# Replacements in a nanobody against a DUF424 domain-containing protein

The target was a DUF424 domain-containing protein: MAGLALDDVWVKVHKQGKQVLVAICDADLLGKEIKHGDVTIRITERFYGGFLTDIEEALRLMEEATSANLIGTKIVEAAVKRGFIHREAVVEIASIPHAMMVKV

The starting nanobody, numbered sequentially along its chain, was: ELQLVESGGGLVQAGGSLTVSCAASGFTFIMYYSHWSRQAPGKERELVATINLGGYAIYADTVKGRFTISRDNAKNTLYLQMNSLKPEDTAMYYCARVDWFEGPFLYWGQGTQVTVSG

All structures and changes in binding described here were predicted by computation, and none was measured.

## 1. G103E

The replacement G103E in CDR3 left predicted affinity about the same. Glycine had only grazed target R46 and F47, and glutamate did no more, although its charge complemented that of the arginine. Contacts appeared elsewhere, including binder L53 against target I93, without evident benefit. The starting design remained the template, the best design so far on which each step was built.

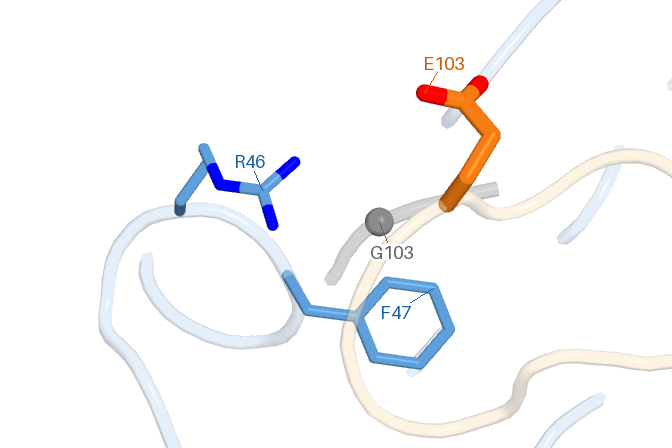
G103E beside target R46 and F47, with the old side chain in gray, the new one in orange and target residues in blue. Dashes in these pictures mark polar contacts in a single prediction; some don't hold up in repeat predictions, and the text doesn't count them.

## 2. Y59V and P104D

Together, Y59V in CDR2 and P104D in CDR3 were expected to have little effect on affinity. Position 59 lost a marginal contact with target V104, and aspartate gave up the proline's packing against target H14 and F47. Binder F105 meanwhile settled against target H14 and L21, which may have compensated. Neither replacement was kept.

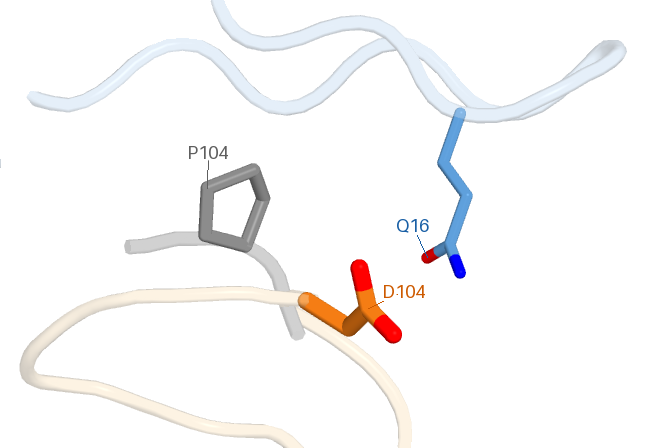
P104D near target Q16, with the old binder laid onto the new pose.

## 3. G103R

With G103R, predicted affinity was again essentially unchanged. Arginine made no lasting contact where glycine had brushed target R46 and F47. The neighbouring binder E102 lost its backbone hydrogen bond to target R46, while packing was both gained and lost elsewhere. Neither charge at position 103 offered an advantage in this template, which was retained.

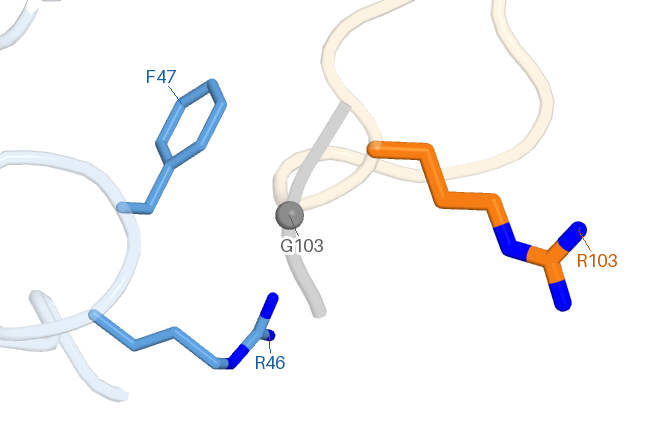
G103R with target R46 and F47.

## 4. Y56N and F101V

Combining Y56N in CDR2 with F101V in CDR3 decreased predicted affinity. In the template, the tyrosine lay against target H86, E88 and A89, and the phenylalanine against target I41. The variant could not be placed reliably, so its contacts were unknown. Loss of aromatic surface was a plausible cause, but the effects of the two replacements could not be separated. Both were dropped.

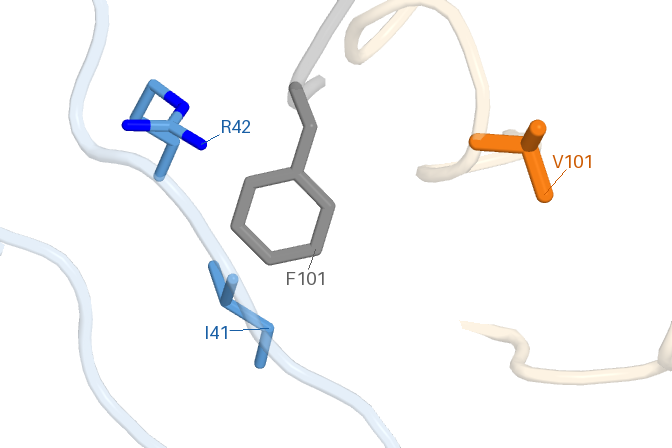
F101V near target I41 and R42, with the variant laid onto the earlier design's pose.

## 5. Y56H

Y56H alone was expected to reduce affinity greatly. Histidine retained a flat ring, but a smaller and more polar one, which may have been a poor cover for target H86, E88 and A89. No dependable binding geometry emerged to test that reading, and the template kept its tyrosine.

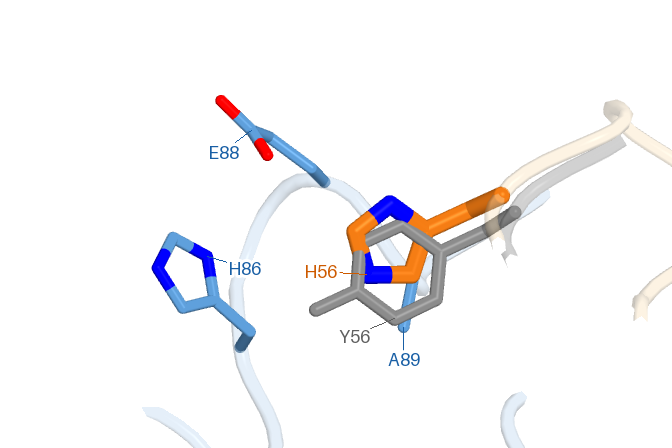
Y56H with target H86, E88 and A89.

## 6. Y56V

Predicted affinity decreased with Y56V, which was set aside. The modelled complex was too uncertain to assign new contacts. Valine, short and branched close to the backbone, probably could not span the target surface from H86 to A89 as tyrosine had.

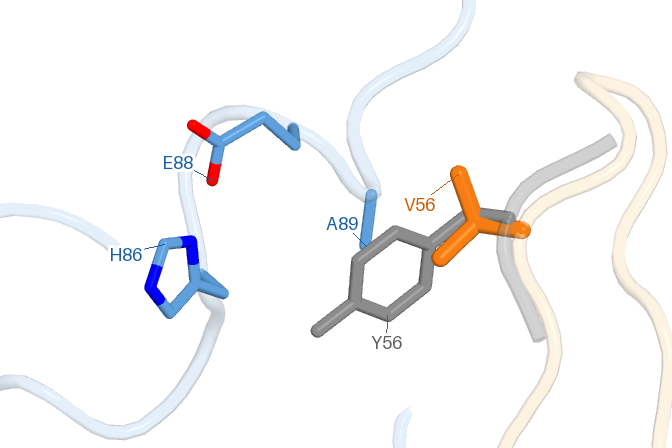
Y56V beside target H86, E88 and A89.

## 7. Y56L

The replacement Y56L also lowered predicted affinity. Leucine offered more reach than valine, yet again gave no trustworthy pose. Hydrophobicity alone thus seemed insufficient at target H86, E88 and A89. Taken with histidine, the results suggested a need for the broad ring of tyrosine, perhaps with its hydroxyl, and binder Y56 stayed.

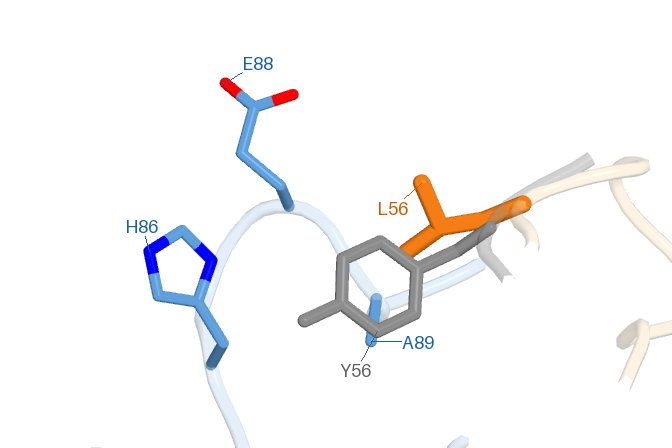
Y56L near target H86, E88 and A89.

## 8. I58N

I58N in CDR2 made no appreciable difference to predicted affinity. Isoleucine had rested against target V104, whereas asparagine scarcely reached it. Binder P104 gained packing against target L21, and binder E102 lost its backbone hydrogen bond to target R46. Close nonpolar contact at position 58 appeared dispensable, and the template was unchanged.

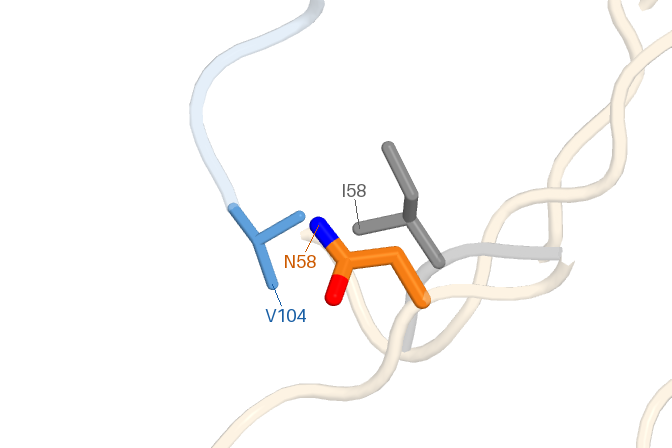
I58N beside target V104.

## 9. Y33W

Predicted affinity held level after Y33W in CDR1. Tyrosine had covered target M100 and V102. Tryptophan kept the methionine contact, exchanged the valine for target A99 and formed a hydrogen bond to target H98, while the bond from binder E102 to target R46 disappeared. The larger ring seemed to trade one set of interactions for a comparable one and was not adopted.

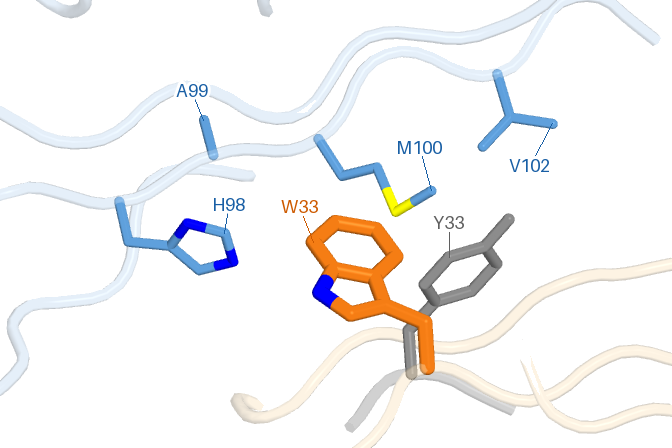
Y33W with target H98, A99, M100 and V102.

## 10. I58F

I58F was expected to reduce affinity and was not retained. The variant's position on the target was uncertain, so the fate of the contact with target V104 could not be followed. Since the smaller asparagine had been tolerated, crowding by the rigid phenyl ring was a reasonable inference.

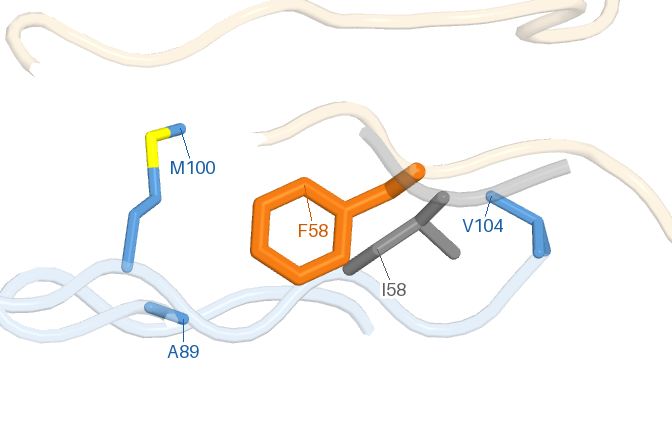
I58F with target A89, M100 and V104.

## 11. S34M and W100P

Pairing S34M in CDR1 with W100P in CDR3 produced a large increase in predicted affinity. Tryptophan had packed broadly against target I41, F47, Y48, N69, I71, I93 and H98. With proline, the backbone at this position instead made hydrogen bonds to target Y48, N69 and H98. Binder V98 gained packing against target M100, and binder F101 against target I71, although contacts from binder E102 to target R46 and from binder P104 to target F47 were lost.

Proline restricts backbone rotation, and it may have presented its carbonyl to polar target groups while freeing room for its neighbours. Neither serine nor methionine at position 34 touched the target steadily, but an effect within the nanobody remained possible, so the credit belonged to the pair. This variant became the template.

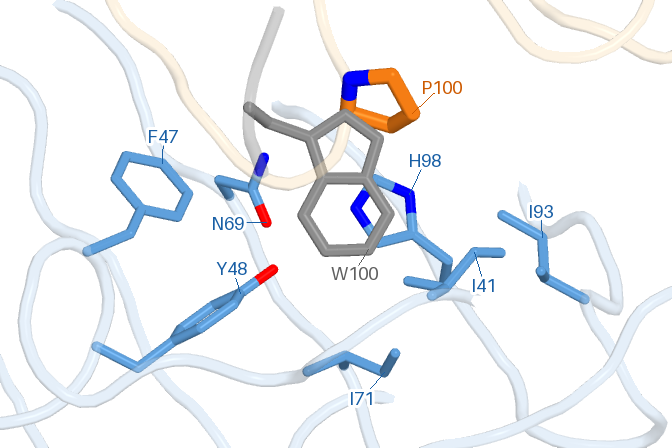
W100P among target I41, F47, Y48, N69, I71, I93 and H98.

## 12. L106P

L106P in CDR3 was expected to enhance affinity. Neither leucine nor proline made sustained contact with the target, but the adjacent binder F105 gained packing against target H14 and K15. The proline probably acted indirectly, shaping the loop so that the aromatic ring lay along that target strand. It was carried forward.

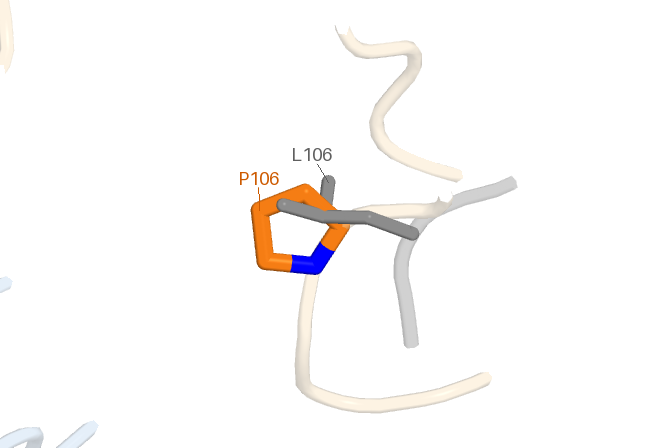
L106P, with no target residue close enough to be drawn.

## 13. I58V

The conservative replacement I58V left predicted affinity much as it was. Valine, one carbon smaller, preserved the packing against target V104, consistent with a position that tolerated less bulk more readily than more. The template kept isoleucine.

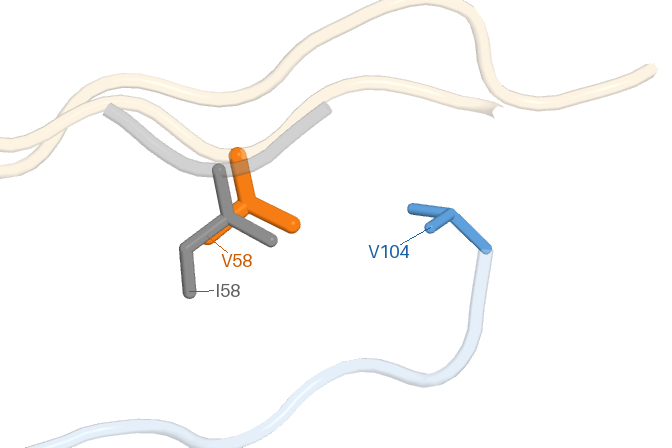
I58V next to target V104.

## 14. G103E

Made on the current template, G103E increased predicted affinity and was incorporated. Glycine had skimmed target F47, and glutamate touched target R46 and F47 only lightly, with no salt bridge. The clearer changes lay nearby, where binder F101 gained packing against target Y48 and binder P104 regained target F47. Replacing flexible glycine may have steadied the remodelled loop. The same replacement had been neutral in step 1, so its value apparently depended on the changes made since.

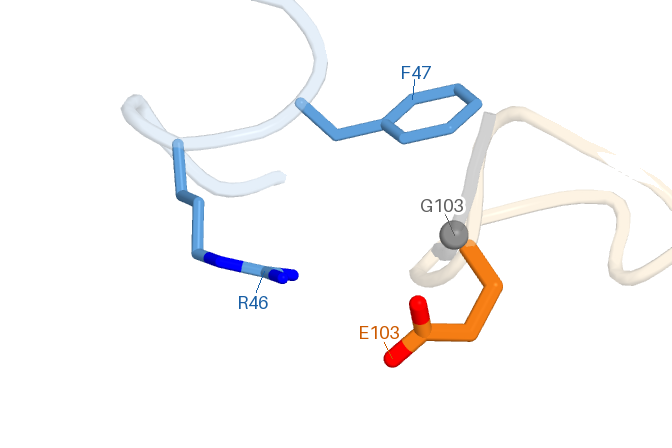
G103E alongside target R46 and F47.

## 15. P100Q

Predicted affinity fell with P100Q. Glutamine preserved the backbone hydrogen bonds to target Y48 and N69, but the bond to target H98 gave way to simple packing. This single replacement supported a role for proline itself, plausibly in holding the backbone in a geometry suited to those polar partners. Proline was retained.

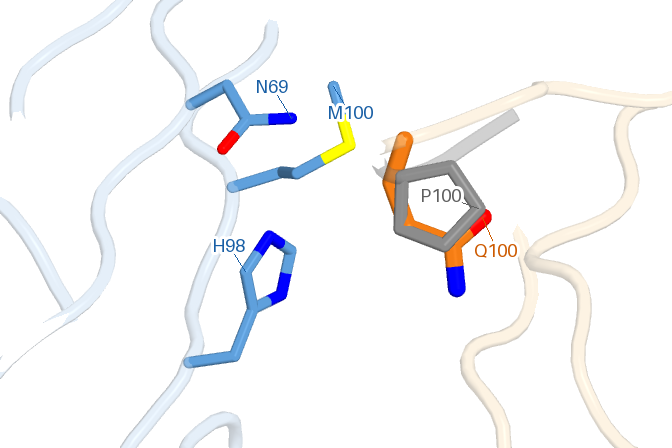
P100Q with target N69, H98 and M100.

## 16. Y59V

On its own, Y59V was expected to leave affinity about unchanged. Both tyrosine and valine made only glancing contact with target V104, suggesting that this ring, unlike that of binder Y56, contributed little to recognition. The template stayed as it was.

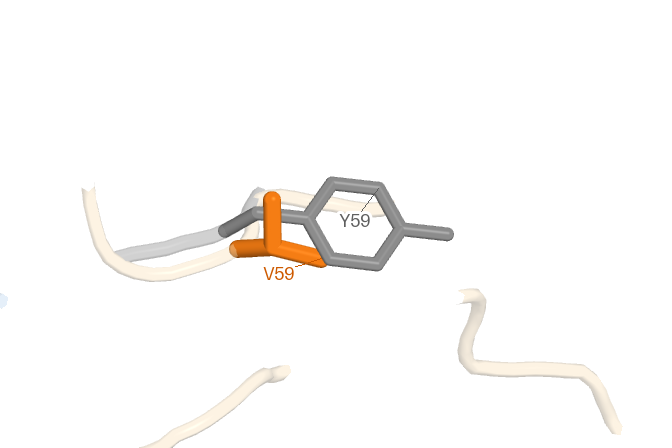
Y59V, with no target residue near enough to be drawn.

## 17. L53P and E103G

L53P in CDR2, combined with E103G in CDR3, sharply decreased predicted affinity. Leucine had packed against target I93, whereas proline merely brushed target V91. Packing was also lost between binder N52 and target V91, binder F101 and target Y48, and binder F105 and target L21. The return to glycine kept the faint contacts with target R46 and F47 but undid step 14. Proline may have added to that cost by distorting CDR2, though it was not tried alone. The pair was discarded.

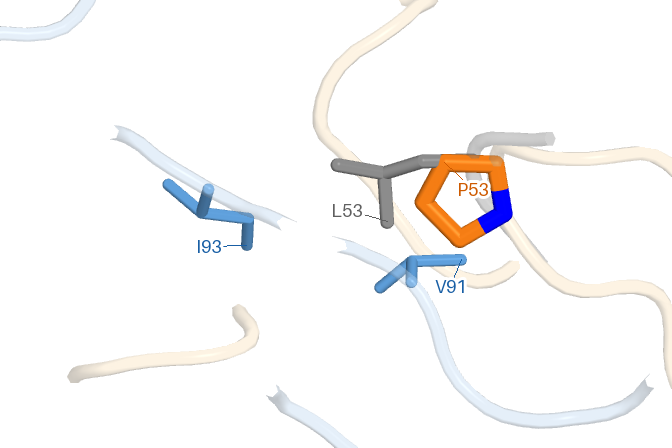
L53P near target V91 and I93.

## 18. E102W and P104V

The CDR3 replacements E102W and P104V were together expected to reduce affinity greatly. Tryptophan exchanged the backbone hydrogen bond to target R46 for packing against target I41 and a hydrogen bond to the backbone of target R42. Valine kept the proline's contacts with target H14 and F47 and added target L21. However, binder F101 lost target Y48, and binder F105 lost target H14 and L21. The new contacts seemed to come at the expense of these aromatic neighbours, although neither replacement could be blamed individually. Neither was kept.

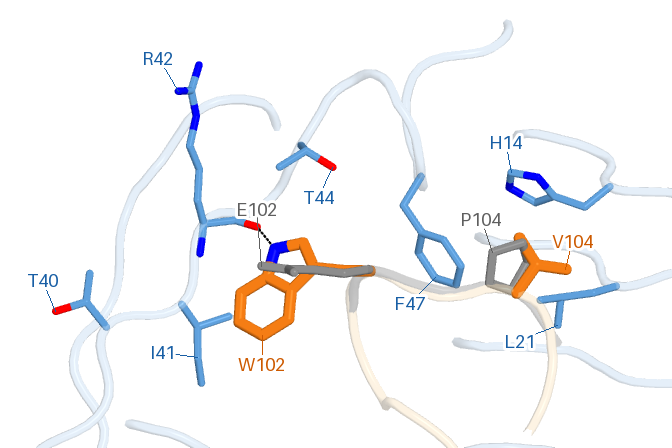
P104V and E102W with target H14, L21, T40, I41, R42, T44 and F47.

## What the predictions favored

The best design overall was the template from step 14, carrying S34M, W100P, G103E and L106P: ELQLVESGGGLVQAGGSLTVSCAASGFTFIMYYMHWSRQAPGKERELVATINLGGYAIYADTVKGRFTISRDNAKNTLYLQMNSLKPEDTAMYYCARVDPFEEPFPYWGQGTQVTVSG

Its predicted affinity was far higher than that of the starting nanobody, and its interface was modelled with confidence.

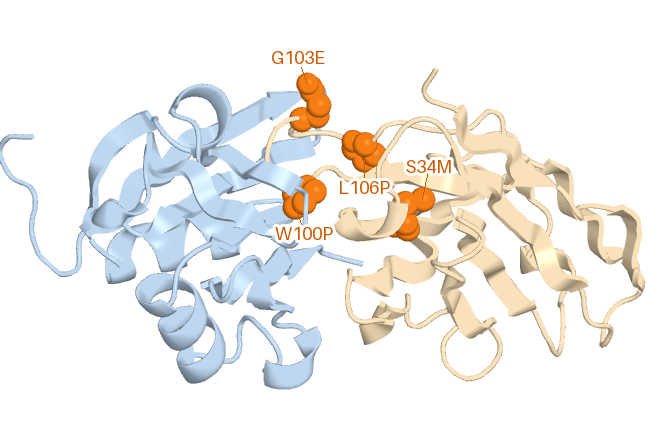
The final complex, with the target in pale blue, the binder in pale orange and side chains that differ from the start as orange spheres.

The predictions favored a CDR3 that combined backbone hydrogen bonding with aromatic packing. Proline suited binder position 100, where the backbone engaged target Y48, N69 and H98. Binder F101 covered target I41, Y48, I71, I93 and H98, much of the surface first occupied by tryptophan, while binder F105 lay against target H14, K15, Q16, Q19 and L21. Binder E103 and P106 appeared to support this arrangement indirectly, and the separate contribution of binder M34 remained unknown.

In CDR2, tyrosine was preferred at position 56 over every alternative tried against target H86, E88 and A89. Binder L53 supplied nonpolar contact with target I93, and position 58 accepted modestly sized side chains beside target V104. In CDR1, either tyrosine or tryptophan served at position 33. The framework added a salt bridge from binder E44 to target K18 and packing from binder L47 onto target V102 and V104, though neither position was varied.

The predictions disfavored smaller or aliphatic residues at binder position 56, phenylalanine at 58 and glutamine at 100, as well as the pairs L53P with E103G and E102W with P104V. Additional contacts at a replaced residue were a poor guide by themselves: each step that increased predicted affinity also extended the packing of binder F101 or F105.